# Fitting a minibinder to a strand edge and its neighboring helices

An exposed protein strand poses two chemical problems at once: its backbone needs hydrogen-bond partners, and its side chains may need very different surroundings. At this site on B-cell lymphoma/leukemia 10-like from Saccostrea, greasy and charged residues alternate along a strand, with helices and loops nearby. How should an 85-residue minibinder meet such a surface?

Target sequence: MMKSNSITSEELDMEILQILEDQRFYLCKYMEPQNYYAYLRSKHVMTAEDEEEIKSLRTRRQRAERFLDILLLKGPTCFKALVDAILRNGTQPHLAAKLNKEYERFRRINLNDKGADLRHNSVRIDLDIDVNLLPKPVISNEEKKILC

Starting binder: QIVDKDDYVALLDGELVSIEMETDPYSDRVKIILDVDADEALGEKELILIYEESGSYLVIIIRNNGDTLTHSVSRKDANGNEIPQ

Folding the sequences together gives this model.
């Protein structure tokens, strides 16, 4: 994991759960957990009883908090299941991106320790996009005039 | 236009991917550059380009048939609602 030694299965499991737990505040602030029940039920990560319990809570944040509590109790497979659920739903990809970034940081440490296979052939793709379509606008012309 | 690639995160078919963004101050175009595994270069790919501060994003469908590369762009707010173009 961190040093020259390989990570054990149990250590990996604990680290995966900790990655998810570390994101609790971010996820509970933004997540709509009802978007994920059907997928997680289909993957047998959640039960009907779990869903009923979460739904009984009055506010979205309360439901998100309990949703994460339940997922964390299911074990480390909950991490990938949640990321897949978010990506399949497609409505809040920034949640999946956040989780993937934290997991990739962890994996990069392991790849450095384990002699990762770095031999990948790639093809370069160039996309030409109207800059005004970007989700973050560039500095407006009005702001530029003020700074003159 | 000024565009800082560090403000963005990209997912290609759900996997994090590194991108470069090249602009020309006299153009309203940005070139988005990424590397795709050669074994998976053909076909349709979904690139999601997310502005990290807000979570709003583009959905860019890339279609590569070996001869031509085309793409289409949709704009979404952080909750996945379409933003009119």
């Amino acid at each position: 994991m961190m040093k020259s030694n390989s990570i054990t299965s149990e250590e990996l499991d604990m680290e995966i759960l900790q990655i998810l737990e570390d994101q609790r505040f971010y996820l509970c602030k933004y997540m709509e957990p009802q978007n994920y029940y059907a997928y997680l039920r289909s993957k047998h990560v959640m039960t009907a009883e779990d869903e009923e319990e979460i739904k009984s809570l009055r506010t979205r944040r309360q439901r998100a908090e309990r949703f994460l509590d339940i997922l964390l109790l299911k074990g480390p497979t909950c991490f990938k299941a949640l990321v897949d659920a978010i990506l399949r739903n497609g409505t809040q990809p920034h949640l999946a991106a956040k989780l993937n970034k934290e997991y990739e940081r962890f994996r990069r440490i392991n790849l450095n320790d384990k002699g990762a296979d770095l031999r990948h052939n790639s093809v370069r793709i160039d996309l030409d996009i109207d800059v005004n379509l970007l989700p973050k606008p560039v500095i407006s012309n009005e702001e530029k005039k003020i700074l003159c | 236009q000024i565009v800082d690639k560090d403000d963005y995160v990209a997912l290609l078919d759900g996997e994090l991917v590194s991108i470069e963004m090249e602009t020309d101050p006299y153009s309203d175009r940005v070139k988005i550059i990424l590397d795709v595994d050669a074994d998976e270069a053909l076909g349709e790919k979904e690139l999601i380009l997310i502005y990290e501060e807000s979570g709003s994003y583009l959905v860019i469908i890339i279609r590569n048939n070996g001869d031509t590369l085309t793409h289409s762009v949709s704009r979404k707010d952080a909750n996945g609602n379409e933003i009119p173009q």

All structures and binding effects here are computed predictions, not laboratory measurements. Each variant edits the template, meaning the best binder so far.

## 1. Leu49Phe/Ala78Val

Binder Leu49, on strand 4, grazes target Leu134 and Pro135, while loop residue Ala78 skims target Thr91, Gln92 and His94. Do these edits disrupt association?

Result: No, predicted association is about the same, and the template stays. Phe49 rests against target Leu134, and Val78 against target Tyr30 and His94. Added contact need not bring added benefit.

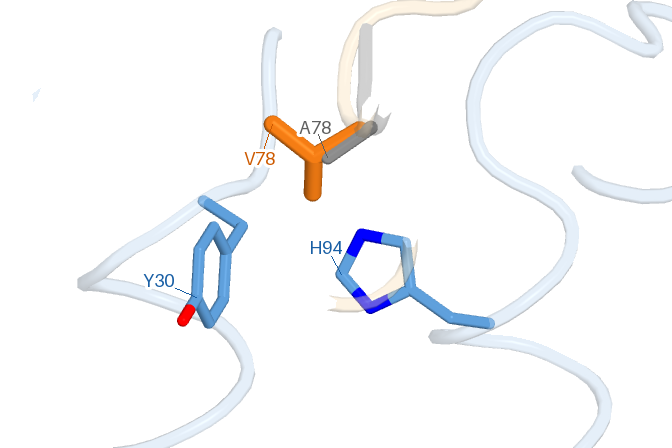
Ala78Val, with the old side chain gray, the new one orange, and target Tyr30 and His94 blue. Only one of the repeated predictions is pictured each time, with dashes for its possible hydrogen bonds; the text follows the consensus of the predictions, so the two can differ.

## 2. His71Phe/Ala78Lys

On strand 6, binder His71 touches target Leu127 and Ile129 and hydrogen-bonds to the backbone of target Asp128. Ala78 makes only glancing contact. How would these edits change the interaction?

Result: They are predicted to weaken it greatly. Phe71 keeps the packing but cannot make the hydrogen bond. Lys78 gains a backbone bond to target Gln92 as binder Asn79 and Gly80 lose their hydrogen bonds. Either disturbance could be responsible.

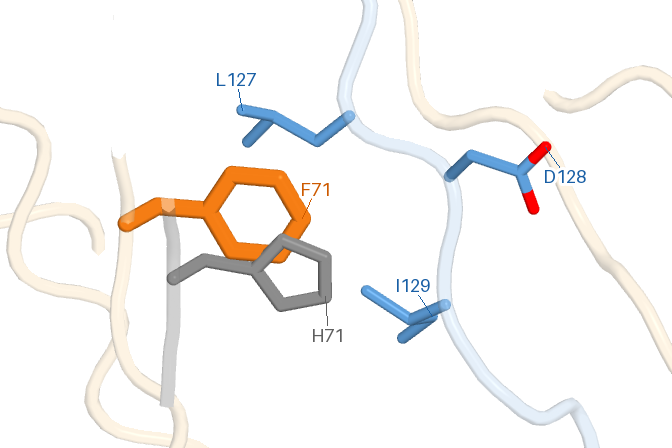
His71Phe beside target Leu127, Asp128 and Ile129.

## 3. Ile2Ala/Leu58Asp

Binder Ile2, in a loop, has no steady partner, whereas Leu58, on strand 5, lies against target Leu133, Leu134 and Pro135. Would this variant bind more weakly or more strongly?

Result: Probably neither; the predictions are roughly equal, so the template stands. Asp58 still reaches target Leu134 and Pro135. A new salt bridge from binder Asp35 to target Arg124 may offset the lost hydrophobic contact.

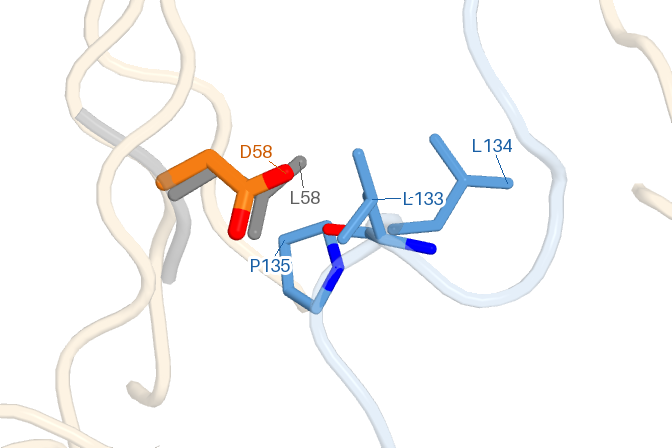
Leu58Asp with target Leu133, Leu134 and Pro135.

## 4. Ile60Trp/Arg75Val

Binder Ile60, on strand 5, brushes target Leu127 and Ile129. Arg75, on strand 6, touches target Leu133 and bonds to its backbone. Is it true that these edits would impair recognition?

Result: True, predicted recognition is impaired. Trp60 packs against both its target neighbors, but Val75 and binder His71 lack the former hydrogen bonds. The shorter valine or crowding by tryptophan could explain the cost.

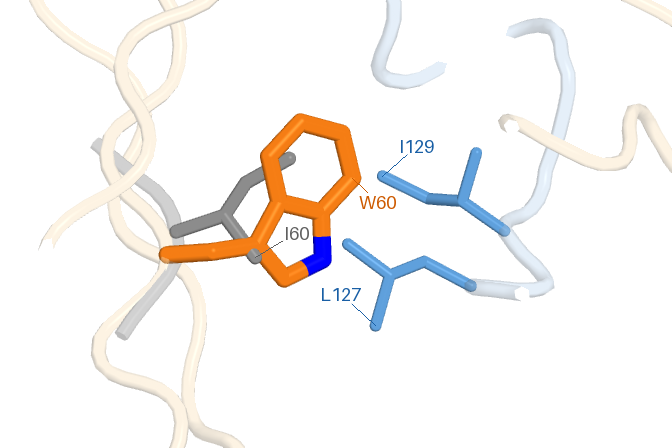
Ile60Trp with target Leu127 and Ile129.

## 5. Leu16Asp/Val36Thr

Binder loop residue Leu16 contacts target Asn100 and Lys101. Val36, on strand 3, pairs with the backbone of target Val123 and touches target Ile125. Do these edits disrupt association?

Result: Yes, severely, in the prediction. Thr36 preserves both contacts, but Asp16 hardly reaches the helix, and binder Val9 loses its hold there too. This suggests that the helix prefers nonpolar cover, although neither edit is tested alone.

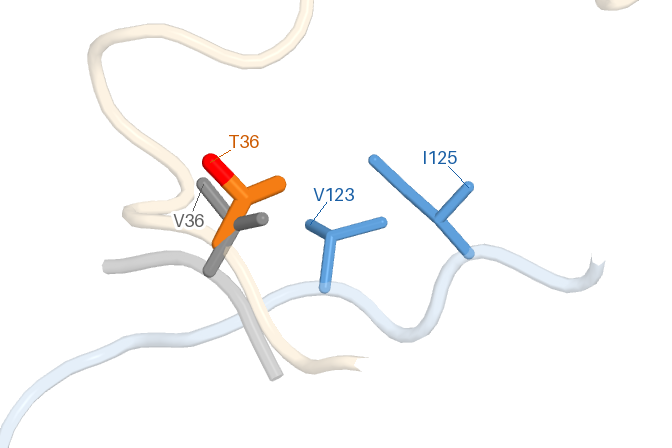
Val36Thr beside target Val123 and Ile125.

## 6. Glu52Lys/Ala78Leu

Binder loop residue Glu52 forms a salt bridge with target Lys101, and Ala78 sits loosely near target Thr91. How would these edits change the interaction?

Result: They would weaken the modelled interaction sharply. Leu78 gains a backbone bond to target Thr91, while Lys52 finds no steady partner. Replacing an attraction with like charges is the likelier cause.

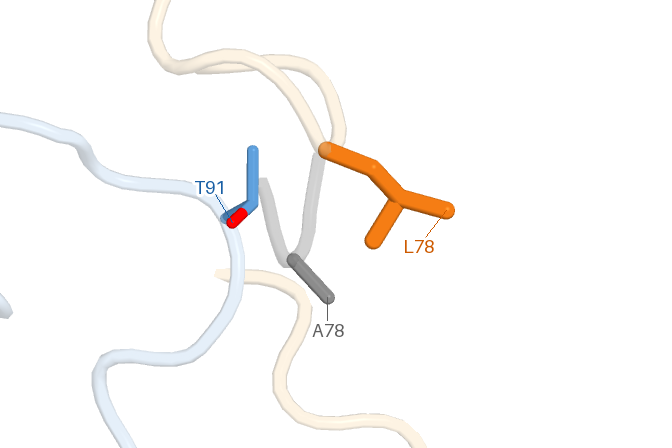
Ala78Leu near target Thr91, with the old binder laid onto the new pose.

## 7. Asp28Val/Leu69Asn

Binder loop residue Asp28 bonds to target Val131 through the backbone and sits near the similarly charged target Asp130. Leu69, on strand 6, touches target Ile125. Would binding be weaker or stronger?

Result: Weaker, by prediction. Val28 keeps the backbone bond and removes the like charge, but Asn69 scarcely meets target Ile125. A polar amide beside that greasy side chain may outweigh any electrostatic relief.

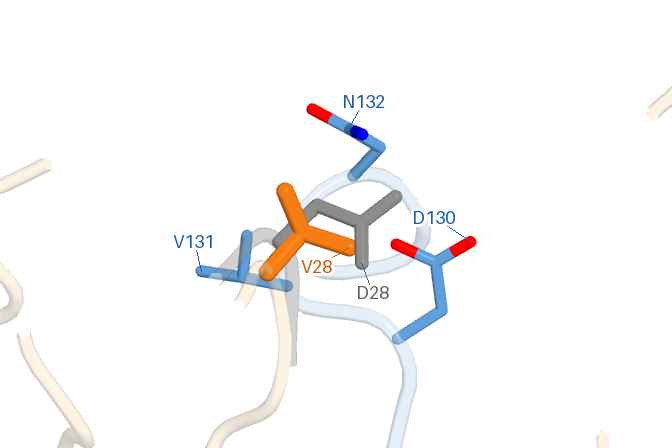
Asp28Val with target Asp130, Val131 and Asn132.

## 8. Ile32Thr/Ile62Trp

Binder Ile32, on strand 3, pairs with the backbone of target Leu127 and contacts target Ile129. Ile62, on strand 5, touches target Leu127. These edits would impair recognition: true or false?

Result: False; predicted recognition holds steady, and the template remains. Thr32 keeps only its backbone bond, while Trp62 spans target Ile125 and Leu127, perhaps compensating.

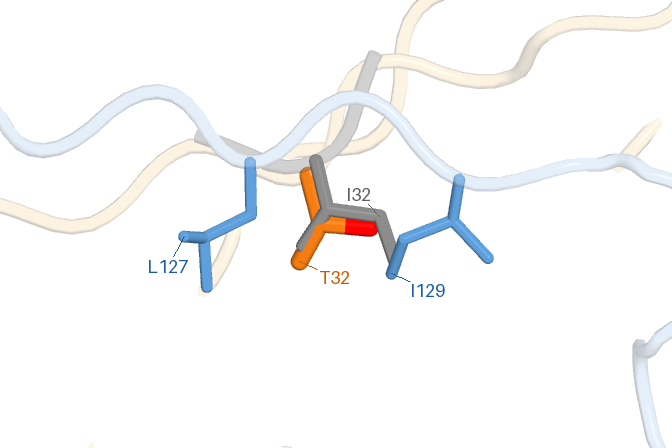
Ile32Thr beside target Leu127 and Ile129.

## 9. Val36Ile/Tyr57Ala

Binder Val36 meets target Val123 and Ile125. Tyr57, on strand 5, lies against target Pro93 and bonds to the backbone of target Gly90. Do these edits disrupt association?

Result: Yes, predicted association suffers badly. Ile36 retains valine's contacts, whereas Ala57 loses the bond and most of the proline contact. Aromatic rings sit well against proline, so the missing ring is the main suspect.

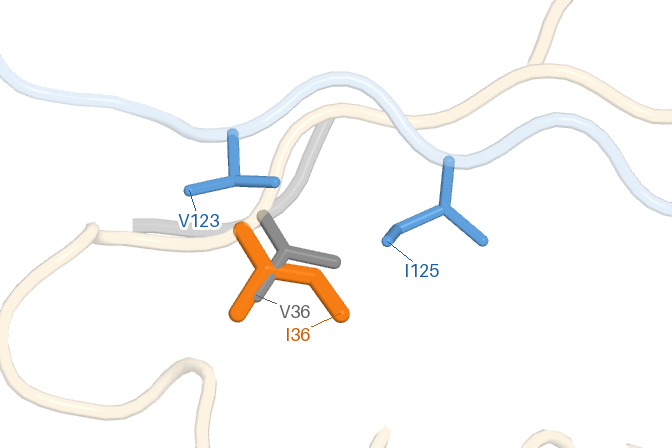
Val36Ile with target Val123 and Ile125.

## 10. Val9Asp/Arg29Asn

Binder Val9, on strand 1, touches target Ala97 and Lys101. Arg29, on strand 3, runs along target Asp128 through Asp130, with a salt bridge and a hydrogen bond to the first. How would these edits change the interaction?

Result: They are expected to weaken it greatly. Asp9 gains a salt bridge to target Lys101, and Asn29 retains only target Ile129. Stripping water from Asp9 may cost more than its bridge repays, though the edits are not separated.

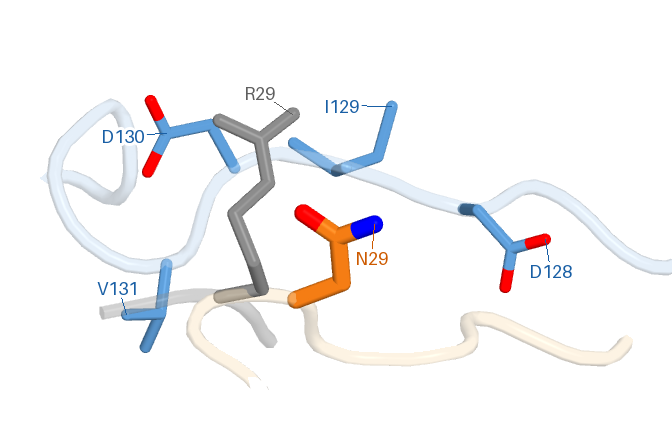
Arg29Asn alongside target Asp128, Ile129, Asp130 and Val131.

## 11. Leu34Phe/Gly55His

Binder Leu34, on strand 3, meets target Ile125 through both backbone and side chain. Gly55, on strand 5, just grazes target His94. Would binding be weaker or stronger?

Result: Stronger, by prediction, and this variant becomes the template. Phe34 extends its packing to target Leu127. His55 nestles among target Tyr26, Tyr30 and His94, hydrogen-bonding to the first and last. Both edits plausibly fill unused space, so neither earns sole credit.

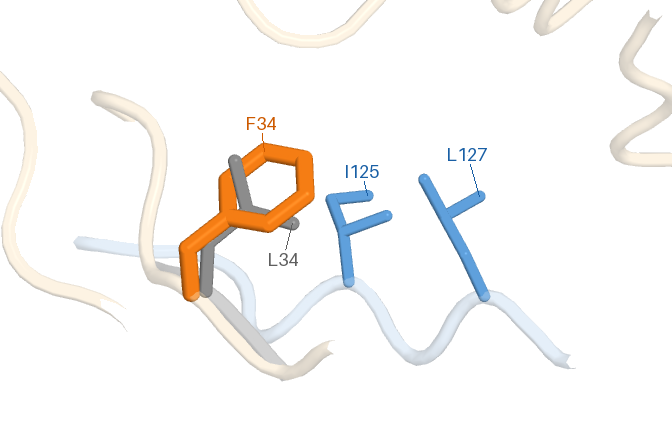
Leu34Phe with target Ile125 and Leu127.

## 12. Arg29Ala/Phe34Ala

Binder Arg29 bridges to target Asp128, and Phe34 covers target Ile125 and Leu127. Is it true that trimming both would impair recognition?

Result: Not true; computed recognition stays about level, and the template is kept. Ala29 makes little contact and Ala34 keeps just its backbone bond. Binder Lys31 now bridges to target Asp128, possibly standing in for arginine. Neither large side chain appears essential.

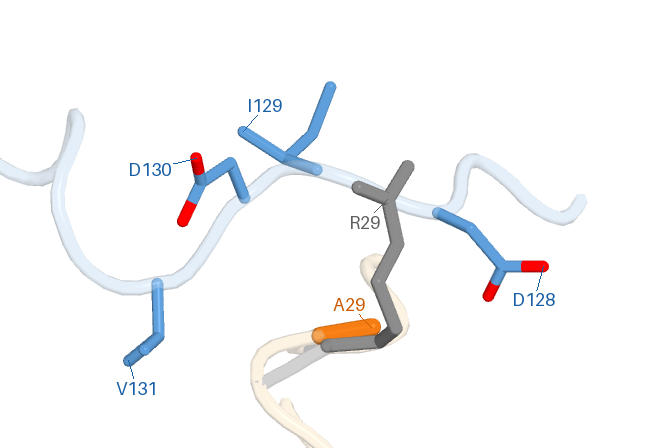
Arg29Ala alongside target Asp128, Ile129, Asp130 and Val131.

## 13. Gln1Asp/His55Asn

The binder's terminal Gln1 touches target Val131, while His55 engages target Tyr26, Tyr30 and His94. Do these edits disrupt association?

Result: No, predicted association is essentially unaffected, and the template stays. Asp1 still touches target Val131, and Asn55 keeps only packing against target His94. The histidine's hydrogen bonds therefore seem dispensable.

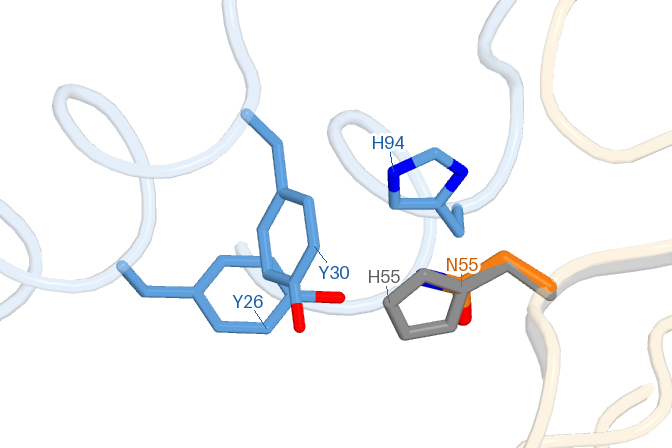
His55Asn with target Tyr26, Tyr30 and His94.

## 14. Leu16Phe/Tyr57Val

Binder Leu16 now contacts target Asn100, Lys101 and Glu104, and Tyr57 meets target Gly90 and Pro93. How would these edits change the interaction?

Result: They would weaken it greatly, according to the prediction. Phe16 keeps only target Asn100, and Val57 hardly reaches target Pro93. Losing the ring at 57 again looks costly, though a poor fit at 16 may contribute.

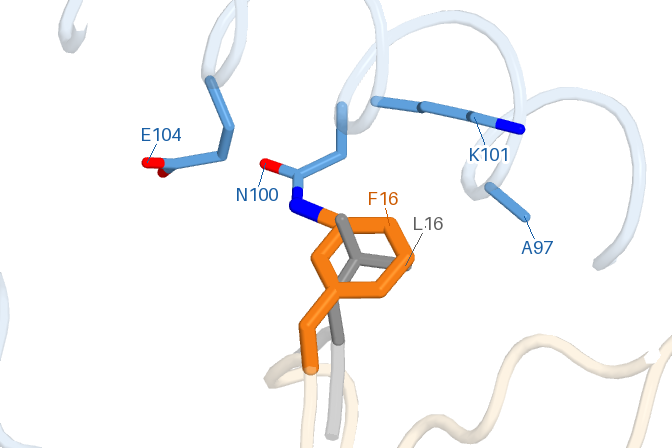
Leu16Phe near target Ala97, Asn100, Lys101 and Glu104.

## 15. Val3Leu/Ala38Glu

In the binder's loops, Val3 touches target Leu134, and Ala38 contacts target Asn121 and pairs with its backbone. Would binding be weaker or stronger?

Result: Probably neither; predicted binding is similar, and the template stands. Leu3 adds target Val131 and Glu38 adds target Val123, while binder Arg75 loses its hydrogen bond. These outlying positions may simply be permissive.

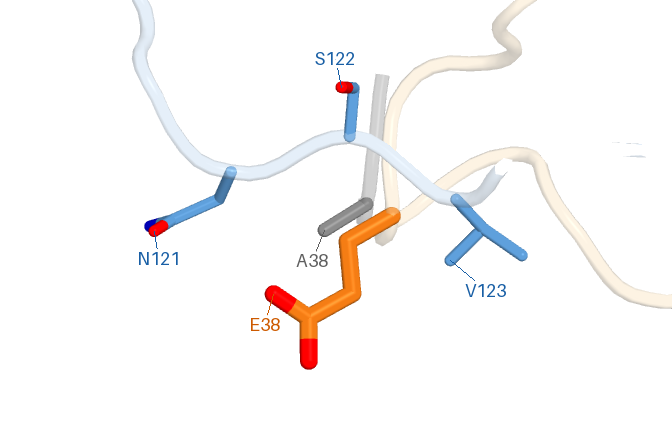
Ala38Glu with target Asn121, Ser122 and Val123.

## 16. Tyr57Phe/Leu69Val

Binder Tyr57 bonds to target Gly90 and covers target Pro93, while Leu69 touches target Ile125. These edits would impair recognition: true or false?

Result: False; predicted recognition improves, and both edits enter the template. Phe57 gives up the hydrogen bond but packs against target Thr91 and Pro93, and Val69 still reaches target Ile125. The ring seems to matter more than the hydroxyl, although either edit could supply the gain.

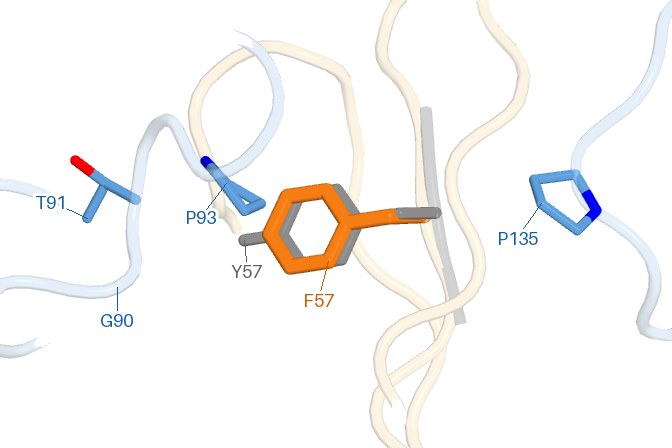
Tyr57Phe with target Gly90, Thr91, Pro93 and Pro135.

## 17. Phe34Val/Asn79Ser

Binder Phe34 covers target Ile125 and Leu127, and loop residue Asn79 skims target Thr91. Do these edits disrupt association?

Result: No, modelled association hardly changes, so the template remains. Val34 keeps only the backbone bond, and Ser79 stays peripheral. Binder Val36 and Ile62 take up contact with target Ile125 as Val69 loses it, suggesting that neighbors can share this job.

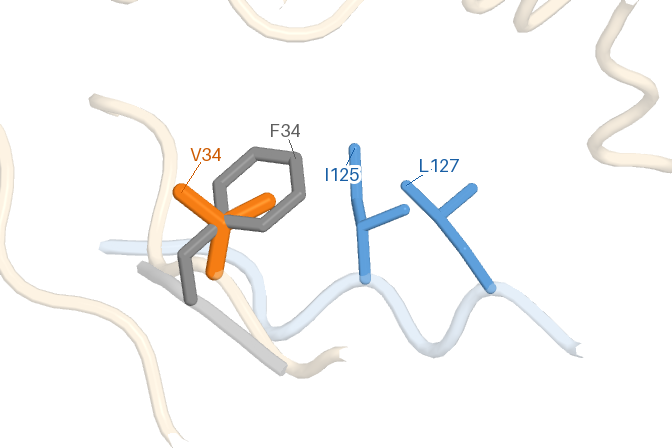
Phe34Val beside target Ile125 and Leu127.

## 18. Ile32Ser/Glu52Gln

Binder Ile32 pairs with target Leu127 and touches target Ile129, while Glu52 bridges to target Lys101. How would these edits change the interaction?

Result: They are predicted to weaken it greatly. The binder cannot be placed reliably, so no contacts are available to explain why. Removing a hydrophobic contact and a charge pair together is one plausible cause.

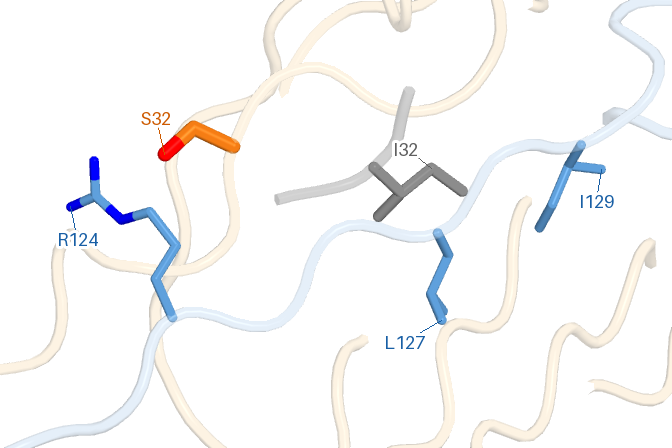
Ile32Ser near target Arg124, Leu127 and Ile129, with the variant laid onto the earlier design's pose.

## 19. Ser56Pro/Asn79Ile

Binder Ser56, on strand 5, grazes target Pro135, and Asn79 grazes target Thr91. Would binding be weaker or stronger?

Result: Much weaker, by prediction. Both new residues remain marginal contacts, but binder Glu52 loses its salt bridge and binder His55 its bond to target Tyr26. Proline restricts the backbone and lacks an amide hydrogen, so it may distort this strand.

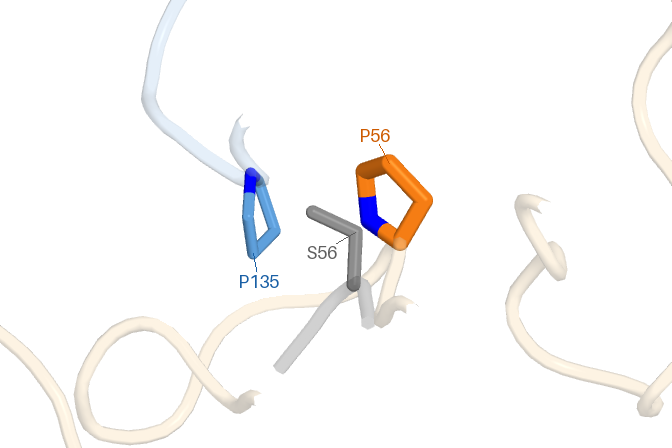
Ser56Pro near target Pro135.

## What does this target want?

The best design is variant 16, which carries Leu34Phe/Gly55His/Tyr57Phe/Leu69Val and has a confidently predicted interface.

Final binder: QIVDKDDYVALLDGELVSIEMETDPYSDRVKIIFDVDADEALGEKELILIYEESHSFLVIIIRNNGDTVTHSVSRKDANGNEIPQ

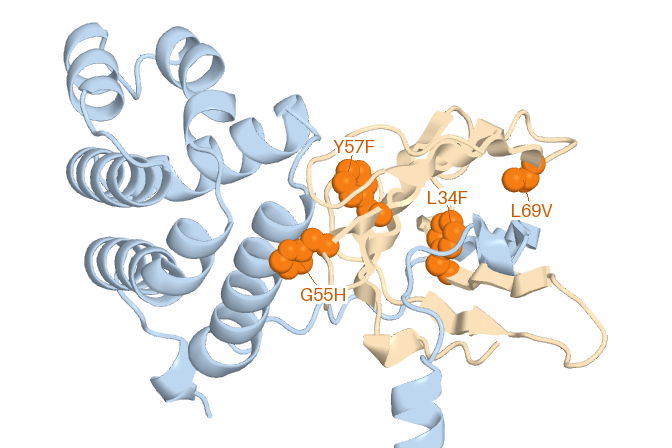
The final complex, with the target pale blue, the binder pale orange, and side chains that differ from the start as orange spheres.

The predictions favor a binder whose residues 28 to 38 pair backbone to backbone with the target strand. Nonpolar side chains at binder positions 30, 32, 34, 60, 62 and 69 share the covering of target Ile125, Leu127 and Ile129, with size flexible at 34. Binder His71 adds both packing and a hydrogen bond.

Toward the helices, they favor an aromatic ring at binder 57 against target Pro93, a side chain at 55 that reaches target His94, aliphatic residues at 9 and 16, and an acid at 52 facing target Lys101.

They disfavor acids at binder 9 and 16, loss of the charge at 52, proline at 56, small residues at 57, asparagine at 69 and phenylalanine at 71. Because every variant pairs two edits, each of these preferences remains an inference.